Side-chain edits in a minibinder against a bacterial DUF4410 domain-containing protein

Target sequence: MLLAGAAGGIRWTPPKSWKAQPERPMRAATYTVPAAPGDAEPGECAVFYFGPGQGGGVDENIRRWIGQFSAVDGKPATRAASVRGMKVTHIDVSGSYAGMGGPMAPARTPKPGYRLLGAIIEGPEGAVFFKLTGPAKTVAAARAEFEAMIESAAKG

Starting binder sequence: MSLAERIKKKILKVSKELNKYVKAEKYDKEEAKKKLEEAKKKAEEWEKELKESGEPVDVLDDLDILLFYLKQLIKELEEKLQ

Co-folded model of the target and the binder:
Amino acid sequence: MLLAGAAGGIRWTPPKSWKAQPERPMRAATYTVPAAPGDAEPGECAVFYFGPGQGGGVDENIRRWIGQFSAVDGKPATRAASVRGMKVTHIDVSGSYAGMGGPMAPARTPKPGYRLLGAIIEGPEGAVFFKLTGPAKTVAAARAEFEAMIESAAKG
Amino acid sequence: MSLAERIKKKILKVSKELNKYVKAEKYDKEEAKKKLEEAKKKAEEWEKELKESGEPVDVLDDLDILLFYLKQLIKELEEKLQ
Repeated sequence: MLLAGAAGGIRWTPPKSWKAQPERPMRAATYTVPAAPGDAEPGECAVFYFGPGQGGGVDENIRRWIGQFSAVDGKPATRAASVRGMKVTHIDVSGSYAGMGGPMAPARTPKPGYRLLGAIIEGPEGAVFFKLTGPAKTVAAARAEFEAMIESAAKG
Repeated sequence: MSLAERIKKKILKVSKELNKYVKAEKYDKEEAKKKLEEAKKKAEEWEKELKESGEPVDVLDDLDILLFYLKQLIKELEEKLQ
């Protein structure tokens, strides 16, 4: 696997169609996700790892991600899963997405029709956070690839 | 080293220090209180510095995650010391 990602004592295989962005000091990885037909912009999958015991609790981060939407369509969905003995928590949220830069950034017009698919893998060296965001059709088109990437996670 | 990288390292260092007190069964309460107040002051200073910095929005979003974690530790330690 020439392009496997790694952080927090785990490795994963990103989808071939996703383009890795240059390294960023705050992120273990960032991928550009191809726009689905009809969408004006691509999606983004950001991977965060902050060190052992860092980054906050699973529930707190799920609440933070939901809070990045100024309006939520329907109810956010969470589910528990396991990958090779590692606990995984998934989140699925759709709505008007406003979460760029947090309280430190200028106010932004929320983007309607956005979806966030998140996964938090509790690995041997702490949690690794996977956050896929983008226009709803784009995220829907990428969902199987995102889930396959999460299922590819292995210790080492 | 960039401003963002320096602040990132400082946030993580303070977070690691507070986490030790949050998890400890036995600890010096007066030292913990001192570290807690220093952390609260630093978090406010870093947030203000970043607001005024002109850093790109995606950099600020990444640092917001770290500040969120630090503020969670501050709250937990405040509750423990009451």

The site on the DUF4410 domain-containing protein comprised a strand bearing Phe48, a helix bearing Glu60 and Arg64, and loops around Met26, Phe50 to Gly56, and Met100 to Arg108. The 82-residue binder met it mainly through helix 3, with further contacts from helices 1 and 2. All structures and binding outcomes were computed predictions, untested by experiment. A script chose the edits, and each candidate was built from and compared with the baseline, the best design up to that point.

Candidate 1. Binder Ser15, in helix 1, only grazed target Gln54 and was changed to Phe. Predicted binding was reduced, and the starting design remained the baseline. The candidate could not be placed reliably on the target, so its contacts were unknown; the ring may have been too bulky beside this loop.

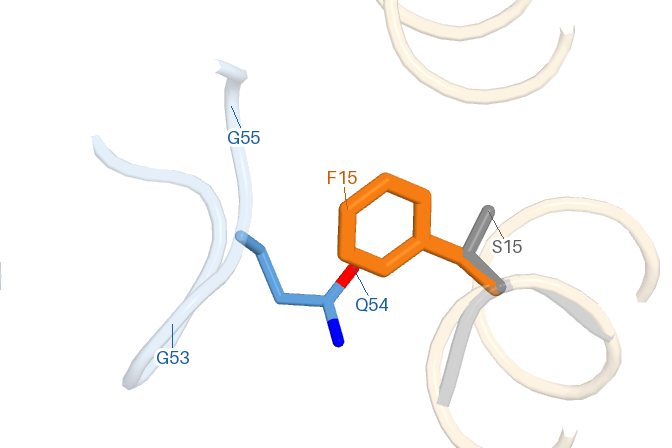
Ser15 to Phe, overlaid on the earlier design's pose, with the old side chain in gray, the new one in orange, and target Gly53, Gln54 and Gly55 in blue. The close-ups each come from a single predicted structure, whose polar contacts are dashed; the text goes by what most predictions agree on, which may be fewer bonds.

Candidate 2. The edit Glu47 to Trp replaced a helix 2 residue that rested against target Met104. Predicted binding was essentially unchanged, and the edit was not kept. The indole lay against target Met100 and the binder shifted, gaining other contacts there while its Lys8 lost target Pro25 and Met26. Gains and losses may have cancelled.

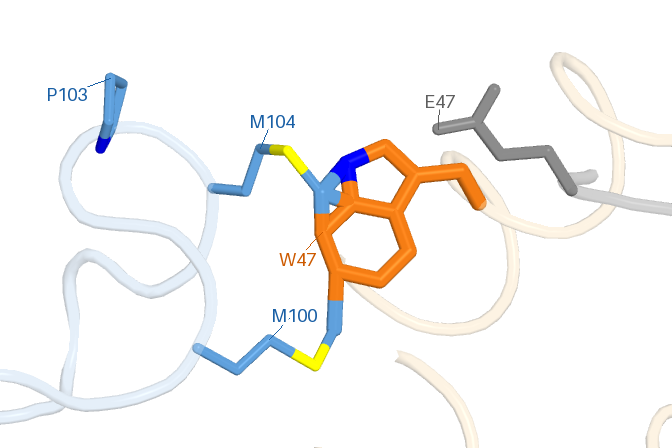
Glu47 to Trp, with target Met100, Pro103 and Met104.

Candidate 3. In helix 3, Val57, which touched target Met100 and Arg108, was changed to Ile. This left predicted binding about the same, and the baseline stood. Ile57 touched target Met100 and Ala105, apparently exchanging one modest loop contact for another.

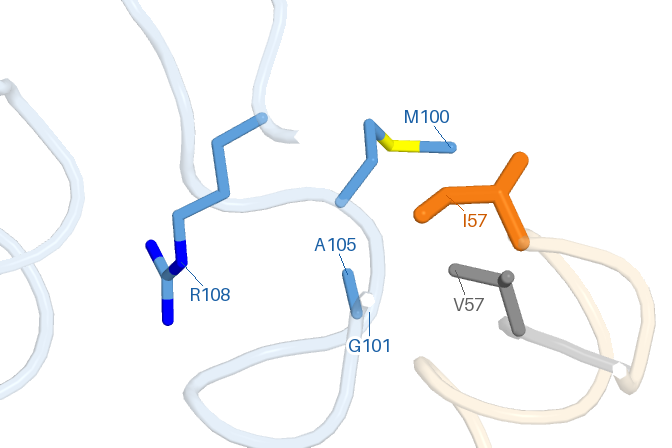
Val57 to Ile, with target Met100, Gly101, Ala105 and Arg108.

Candidate 4. Glu47 to Ala, Lys51 to Phe and Asp61 to Trp were combined. The first two, in helix 2, had touched target Met104; Asp61, in helix 3, had formed a salt bridge with target Arg64, touched Met100 and hydrogen-bonded to the Gly101 backbone. Predicted binding was reduced, and all three were discarded. No dependable model of the complex emerged. Replacing a paired carboxylate with a large ring was a plausible cause, although no edit was tested alone.

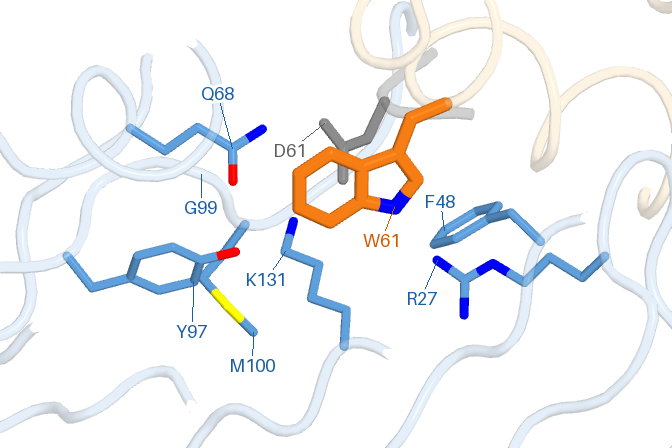
Asp61 to Trp, with target residues including Arg27, Phe48, Met100 and Lys131.

Candidate 5. Binder Val57, beside target Met100 and Arg108, was changed to Asp. No appreciable change in predicted binding followed, so Val was retained. Asp57 made a backbone hydrogen bond with target Arg108. The tolerance of both Ile and Asp suggested that this position depended little on hydrophobic packing.

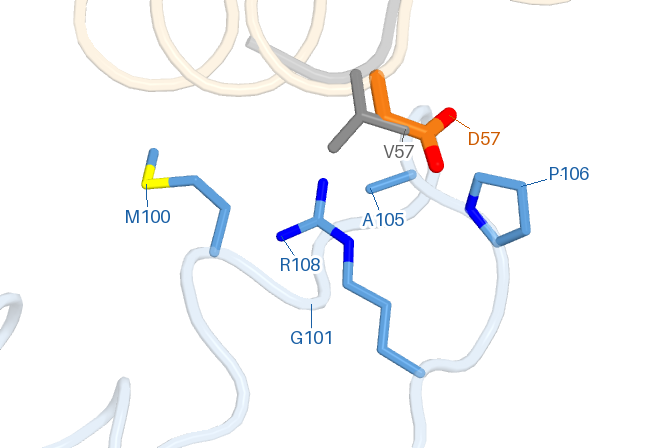
Val57 to Asp, with target Met100, Gly101, Ala105, Pro106 and Arg108.

Candidate 6. Glu5 to Ser and Lys16 to Asp in helix 1 accompanied Leu67 to Tyr in helix 3. The old residues had touched target Pro25, Gln54 (faintly) and Met104, respectively. Predicted binding stayed level, and the baseline was kept. Tyr67 reached target Pro103 as well as Met104, while Ser5 and Asp16 made only glancing contacts. Binder Ile65 lost target Phe48, perhaps offsetting the added packing.

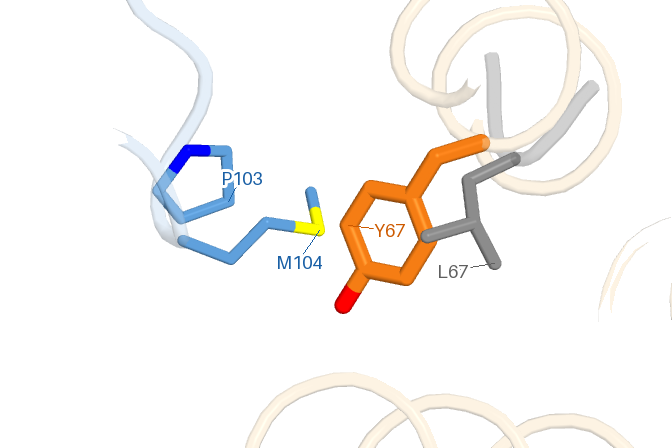
Leu67 to Tyr, with target Pro103 and Met104.

Candidate 7. Binder Ile65, in helix 3, lay against target Phe48, Phe50 and Arg64 and was changed to Trp. Predicted binding was greatly improved, and this candidate became the baseline. The indole kept those partners, reached target Asn61, Phe129 and the target's own Trp65, and hydrogen-bonded to Asn61. It probably filled an aromatic pocket that Ile had only partly occupied, with its ring NH suited to the pocket's polar member.

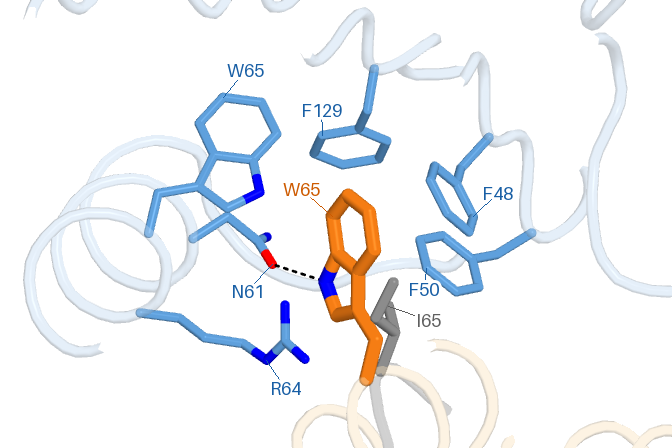
Binder Ile65 to Trp, with target Phe48, Phe50, Asn61, Arg64, Trp65 and Phe129.

Candidate 8. Binder Lys51, which now touched target Met104 and hydrogen-bonded to the Pro103 backbone, was changed to Arg. Predicted binding was much as before, and Lys stayed. Arg51 kept the Met104 contact without the hydrogen bond, implying that this bond contributed little.

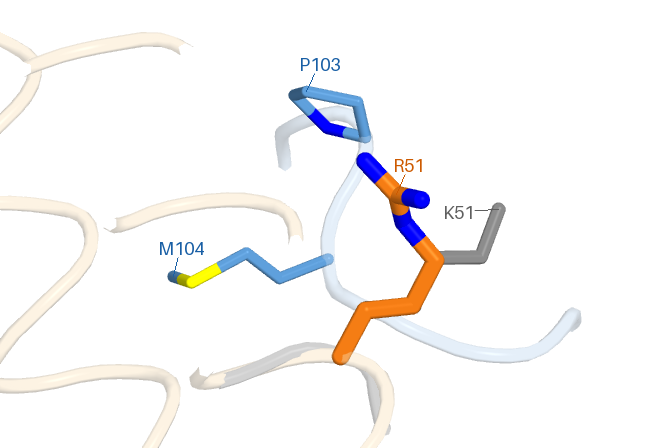
Lys51 to Arg, with target Pro103 and Met104.

Candidate 9. Helix 3 received Leu60 to Phe, Asp61 to Ala and Tyr69 to Trp. Leu60 had touched target Met104; Asp61 had touched target Met100 and paired with Arg108; Tyr69 had lain along target Gln54 to Gly56, hydrogen-bonding to Gln54. The set sharply reduced predicted binding and was dropped. Phe60 and Ala61 kept their methionine contacts and Trp69 spread to target Gly53, but the salt bridge and the Gln54 hydrogen bond disappeared. Either loss could have contributed.

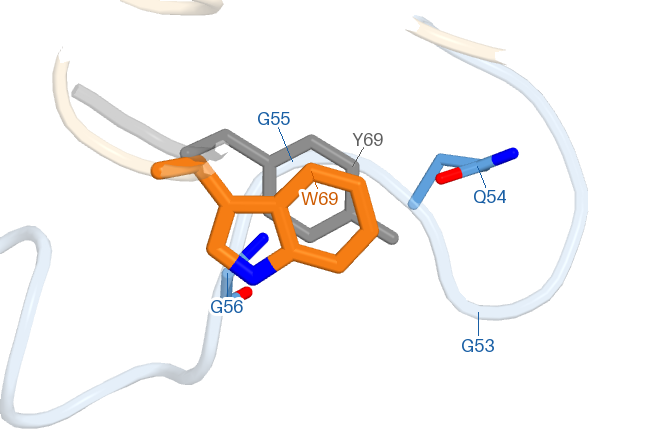
Tyr69 to Trp, with target Gly53, Gln54, Gly55 and Gly56.

Candidate 10. Asp64 to Glu lengthened a helix 3 side chain that had paired with target Arg64 and touched Met100 and Met104. Predicted binding was effectively unchanged, and the edit was set aside. Glu64 merely brushed target Arg64 and the loop from Met100 to Gly102, suggesting that the salt bridge was dispensable.

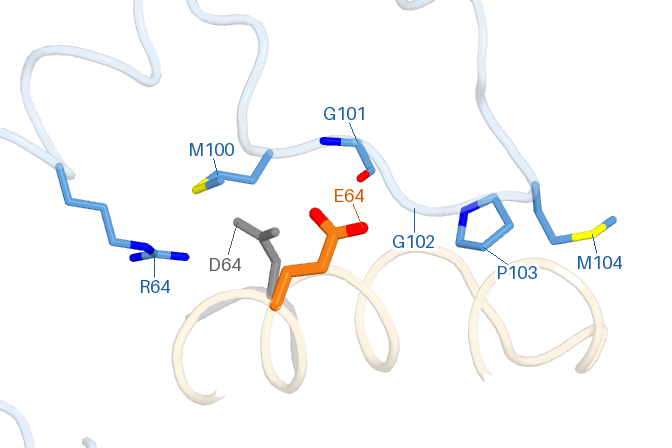
Binder Asp64 to Glu, with target Arg64 and the loop from Met100 to Met104.

Candidate 11. Binder Trp65, seated in the aromatic pocket and hydrogen-bonded to target Asn61, was changed to Gln. The result was reduced predicted binding, so Trp was retained. Gln65 found no consistent partner, and the binder moved on the target. Although an amide can also donate a hydrogen bond, it presumably lacked the broad nonpolar face that suited this pocket.

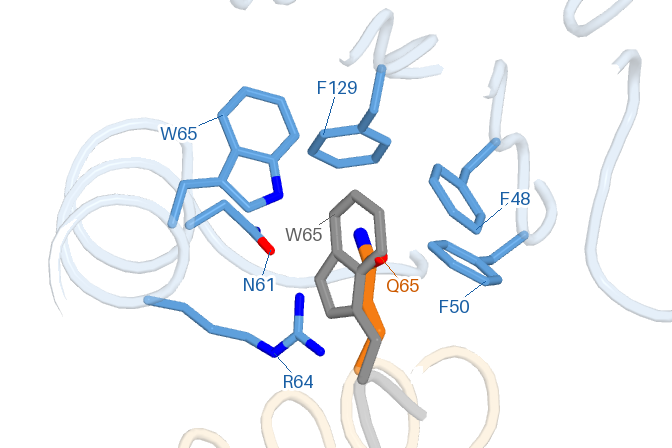
Binder Trp65 to Gln, with target Phe48, Phe50, Asn61, Arg64, Trp65 and Phe129.

Candidate 12. Met1 to Pro, Asp61 to Glu and Tyr69 to His were made together. Met1, at the binder's N terminus, had no stable target contact; Asp61 had engaged target Met100 and Arg108, and Tyr69 target Gln54 to Gly56. Predicted binding was improved, and all three edits entered the baseline. Pro1 remained uninvolved, and Glu61 kept the same partners. His69 lay on target Gly55 and Gly56 and hydrogen-bonded to Glu60, while binder Trp65 gained a hydrogen bond to the Gly55 backbone. The compact polar ring may have fitted better here, but its contribution was not isolated.

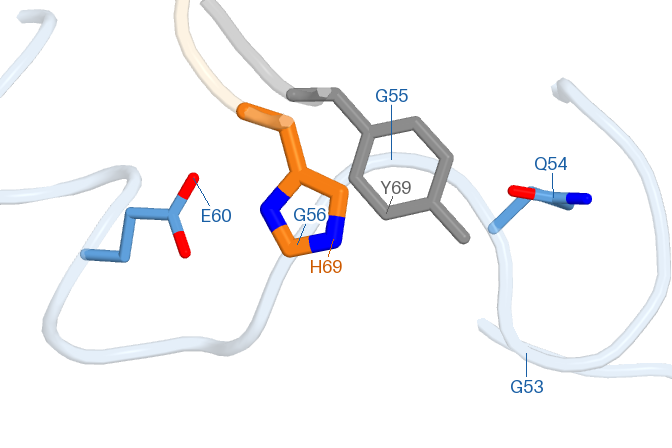
Tyr69 to His, with target Gly53 to Gly56 and Glu60.

Candidate 13. Leu12 to Lys in helix 1 was combined with Leu63 to Pro and Asp64 to His in helix 3. Leu12 had contacted target Gln54, Leu63 target Met26, and Asp64 target Met100 and Met104. Predicted binding was greatly reduced, and none was kept. Lys12 still touched Gln54 and hydrogen-bonded to the target Phe50 backbone, but Pro63 scarcely reached Met26 and His64 had no lasting contact. Proline, lacking a backbone NH, may have distorted the main interface helix, although the other edits could have shared responsibility.

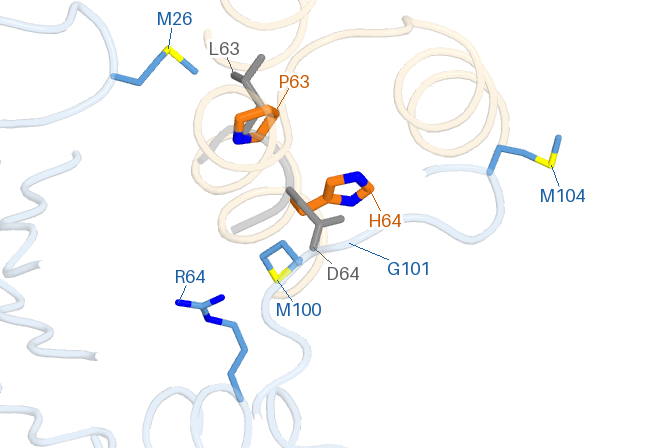
Asp64 to His and Leu63 to Pro, with target Met26, Arg64, Met100, Gly101 and Met104.

Candidate 14. The edits were Ala4 to Thr in helix 1, and Asp58 to Gln and Trp65 to Met in helix 3. Ala4 had skimmed target Met26, Asp58 had paired with target Arg24, and binder Trp65 had filled the pocket. A large reduction in predicted binding left the baseline in place. Thr4 had no persistent partner, and Gln58 contacted target Arg24 and Arg27 without a salt bridge. Met65 retained part of the pocket but lost target Asn61, target Trp65 and the indole's hydrogen bonds. Poorer filling and the lost charge pair were both plausible causes.

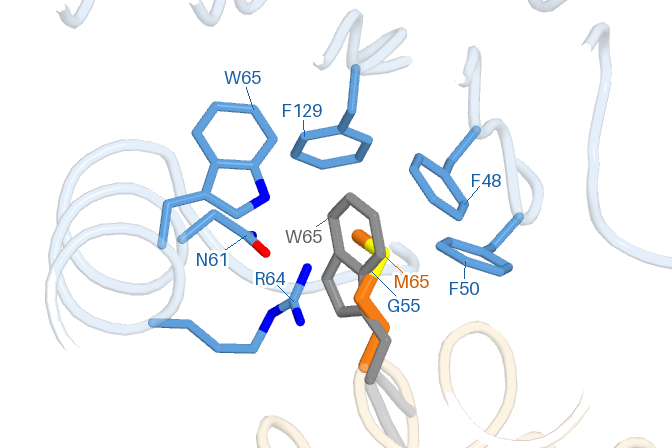
Binder Trp65 to Met, with target residues including Phe48, Phe50, Asn61, Trp65 and Phe129.

Candidate 15. In helix 3, Asp62, which touched target Met26 and Phe48 and formed a salt bridge with Arg27, was changed to Ala. This improved predicted binding and was carried forward. Ala62 touched only Met26, while binder Glu61 left target Arg108 to pair with Arg27 and Lys131, and binder Val59 gained contact with Met26. Removing the carboxylate probably eased the cost of burying charge beside nonpolar residues and freed Arg27 for the neighbouring acid.

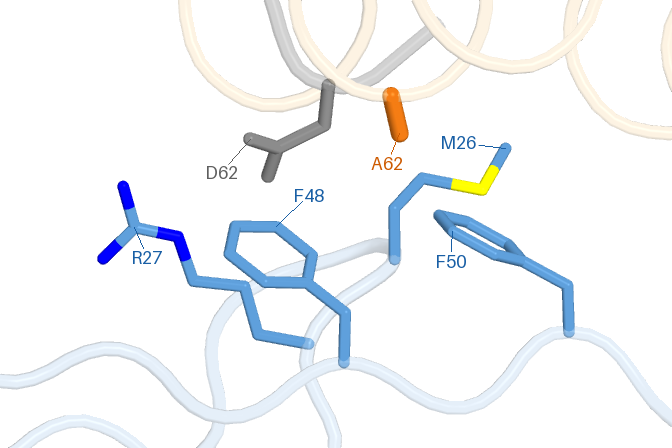
Asp62 to Ala, with target Met26, Arg27, Phe48 and Phe50.

Candidate 16. Further along helix 3, Gln72 rested on target Glu60 and was changed to Thr. Predicted binding held steady, and the edit was not adopted. Thr72 made the same contact, so the extra length of Gln appeared unnecessary.

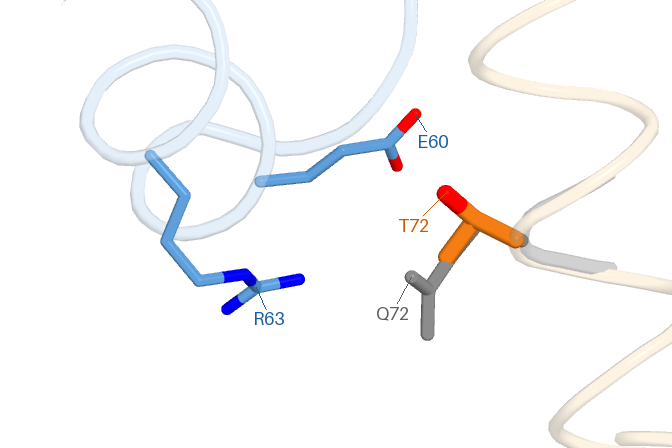
Gln72 to Thr, with target Glu60 and Arg63.

Candidate 17. Leu66 to Gln altered a helix 3 residue that lay against target Phe50. Predicted binding was strongly reduced, and Leu was retained. Gln66 still touched Phe50, and binder His69 lost target Gly55, changes that hardly explained so large an effect. Burying a polar amide against the aromatic ring may have been costly.

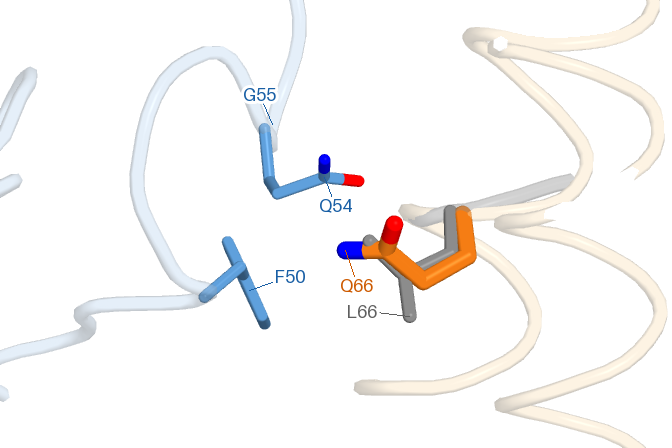
Leu66 to Gln, with target Phe50, Gln54 and Gly55.

Candidate 18. In helix 2, Leu50, which touched target Met104, was changed to Tyr. Predicted binding was comparable to that of the baseline, which was kept. Tyr50 made no regular contact, binder Glu47 lost target Pro103, and binder Asp64 lost target Met100 and Met104. These loop contacts seemed to count for little.

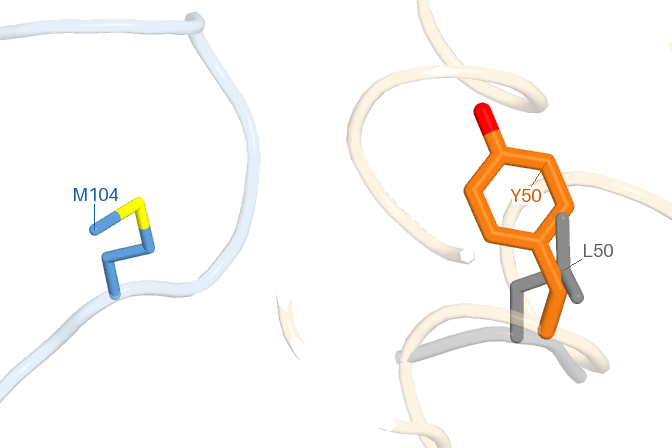
Leu50 to Tyr, with target Met104.

The best design overall was candidate 15, carrying Met1 to Pro, Asp61 to Glu, Asp62 to Ala, Ile65 to Trp and Tyr69 to His. Its interface was modelled with confidence, and its predicted binding was greatly improved over the start.

Final binder sequence: PSLAERIKKKILKVSKELNKYVKAEKYDKEEAKKKLEEAKKKAEEWEKELKESGEPVDVLEALDWLLFHLKQLIKELEEKLQ

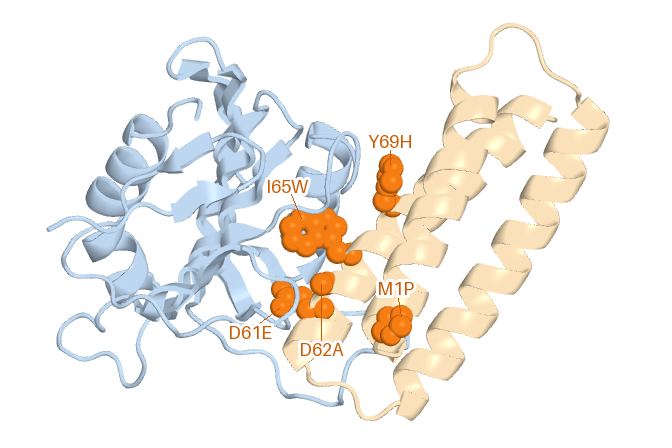
The whole final complex, with the target in pale blue, the binder in pale orange, and side chains differing from the start as orange spheres.

The predictions favored an interface carried by binder helix 3. The clearest preferences were Trp at position 65, filling the target's aromatic pocket and hydrogen-bonding to Asn61, and nonpolar Leu at 66 against target Phe50. Small, uncharged Ala was preferred to Asp at 62, alongside acids at 58 and 61 that paired with target Arg24, Arg27 and Lys131. Support for those acids, and for His69 facing target Glu60, came only from combined edits and modelled contacts.

Binder positions 47, 50, 51, 57 and 67, along the target loop from Met100 to Arg108, each tolerated a substitution without predicted gain, as did position 72 and Glu at 64. The predictions argued against Gln at binder positions 65 or 66 and Phe at 15. Less certainly, because other edits accompanied them, they disfavored Met at 65, Trp at 69, loss of the acid at 58 or 61, and proline within helix 3.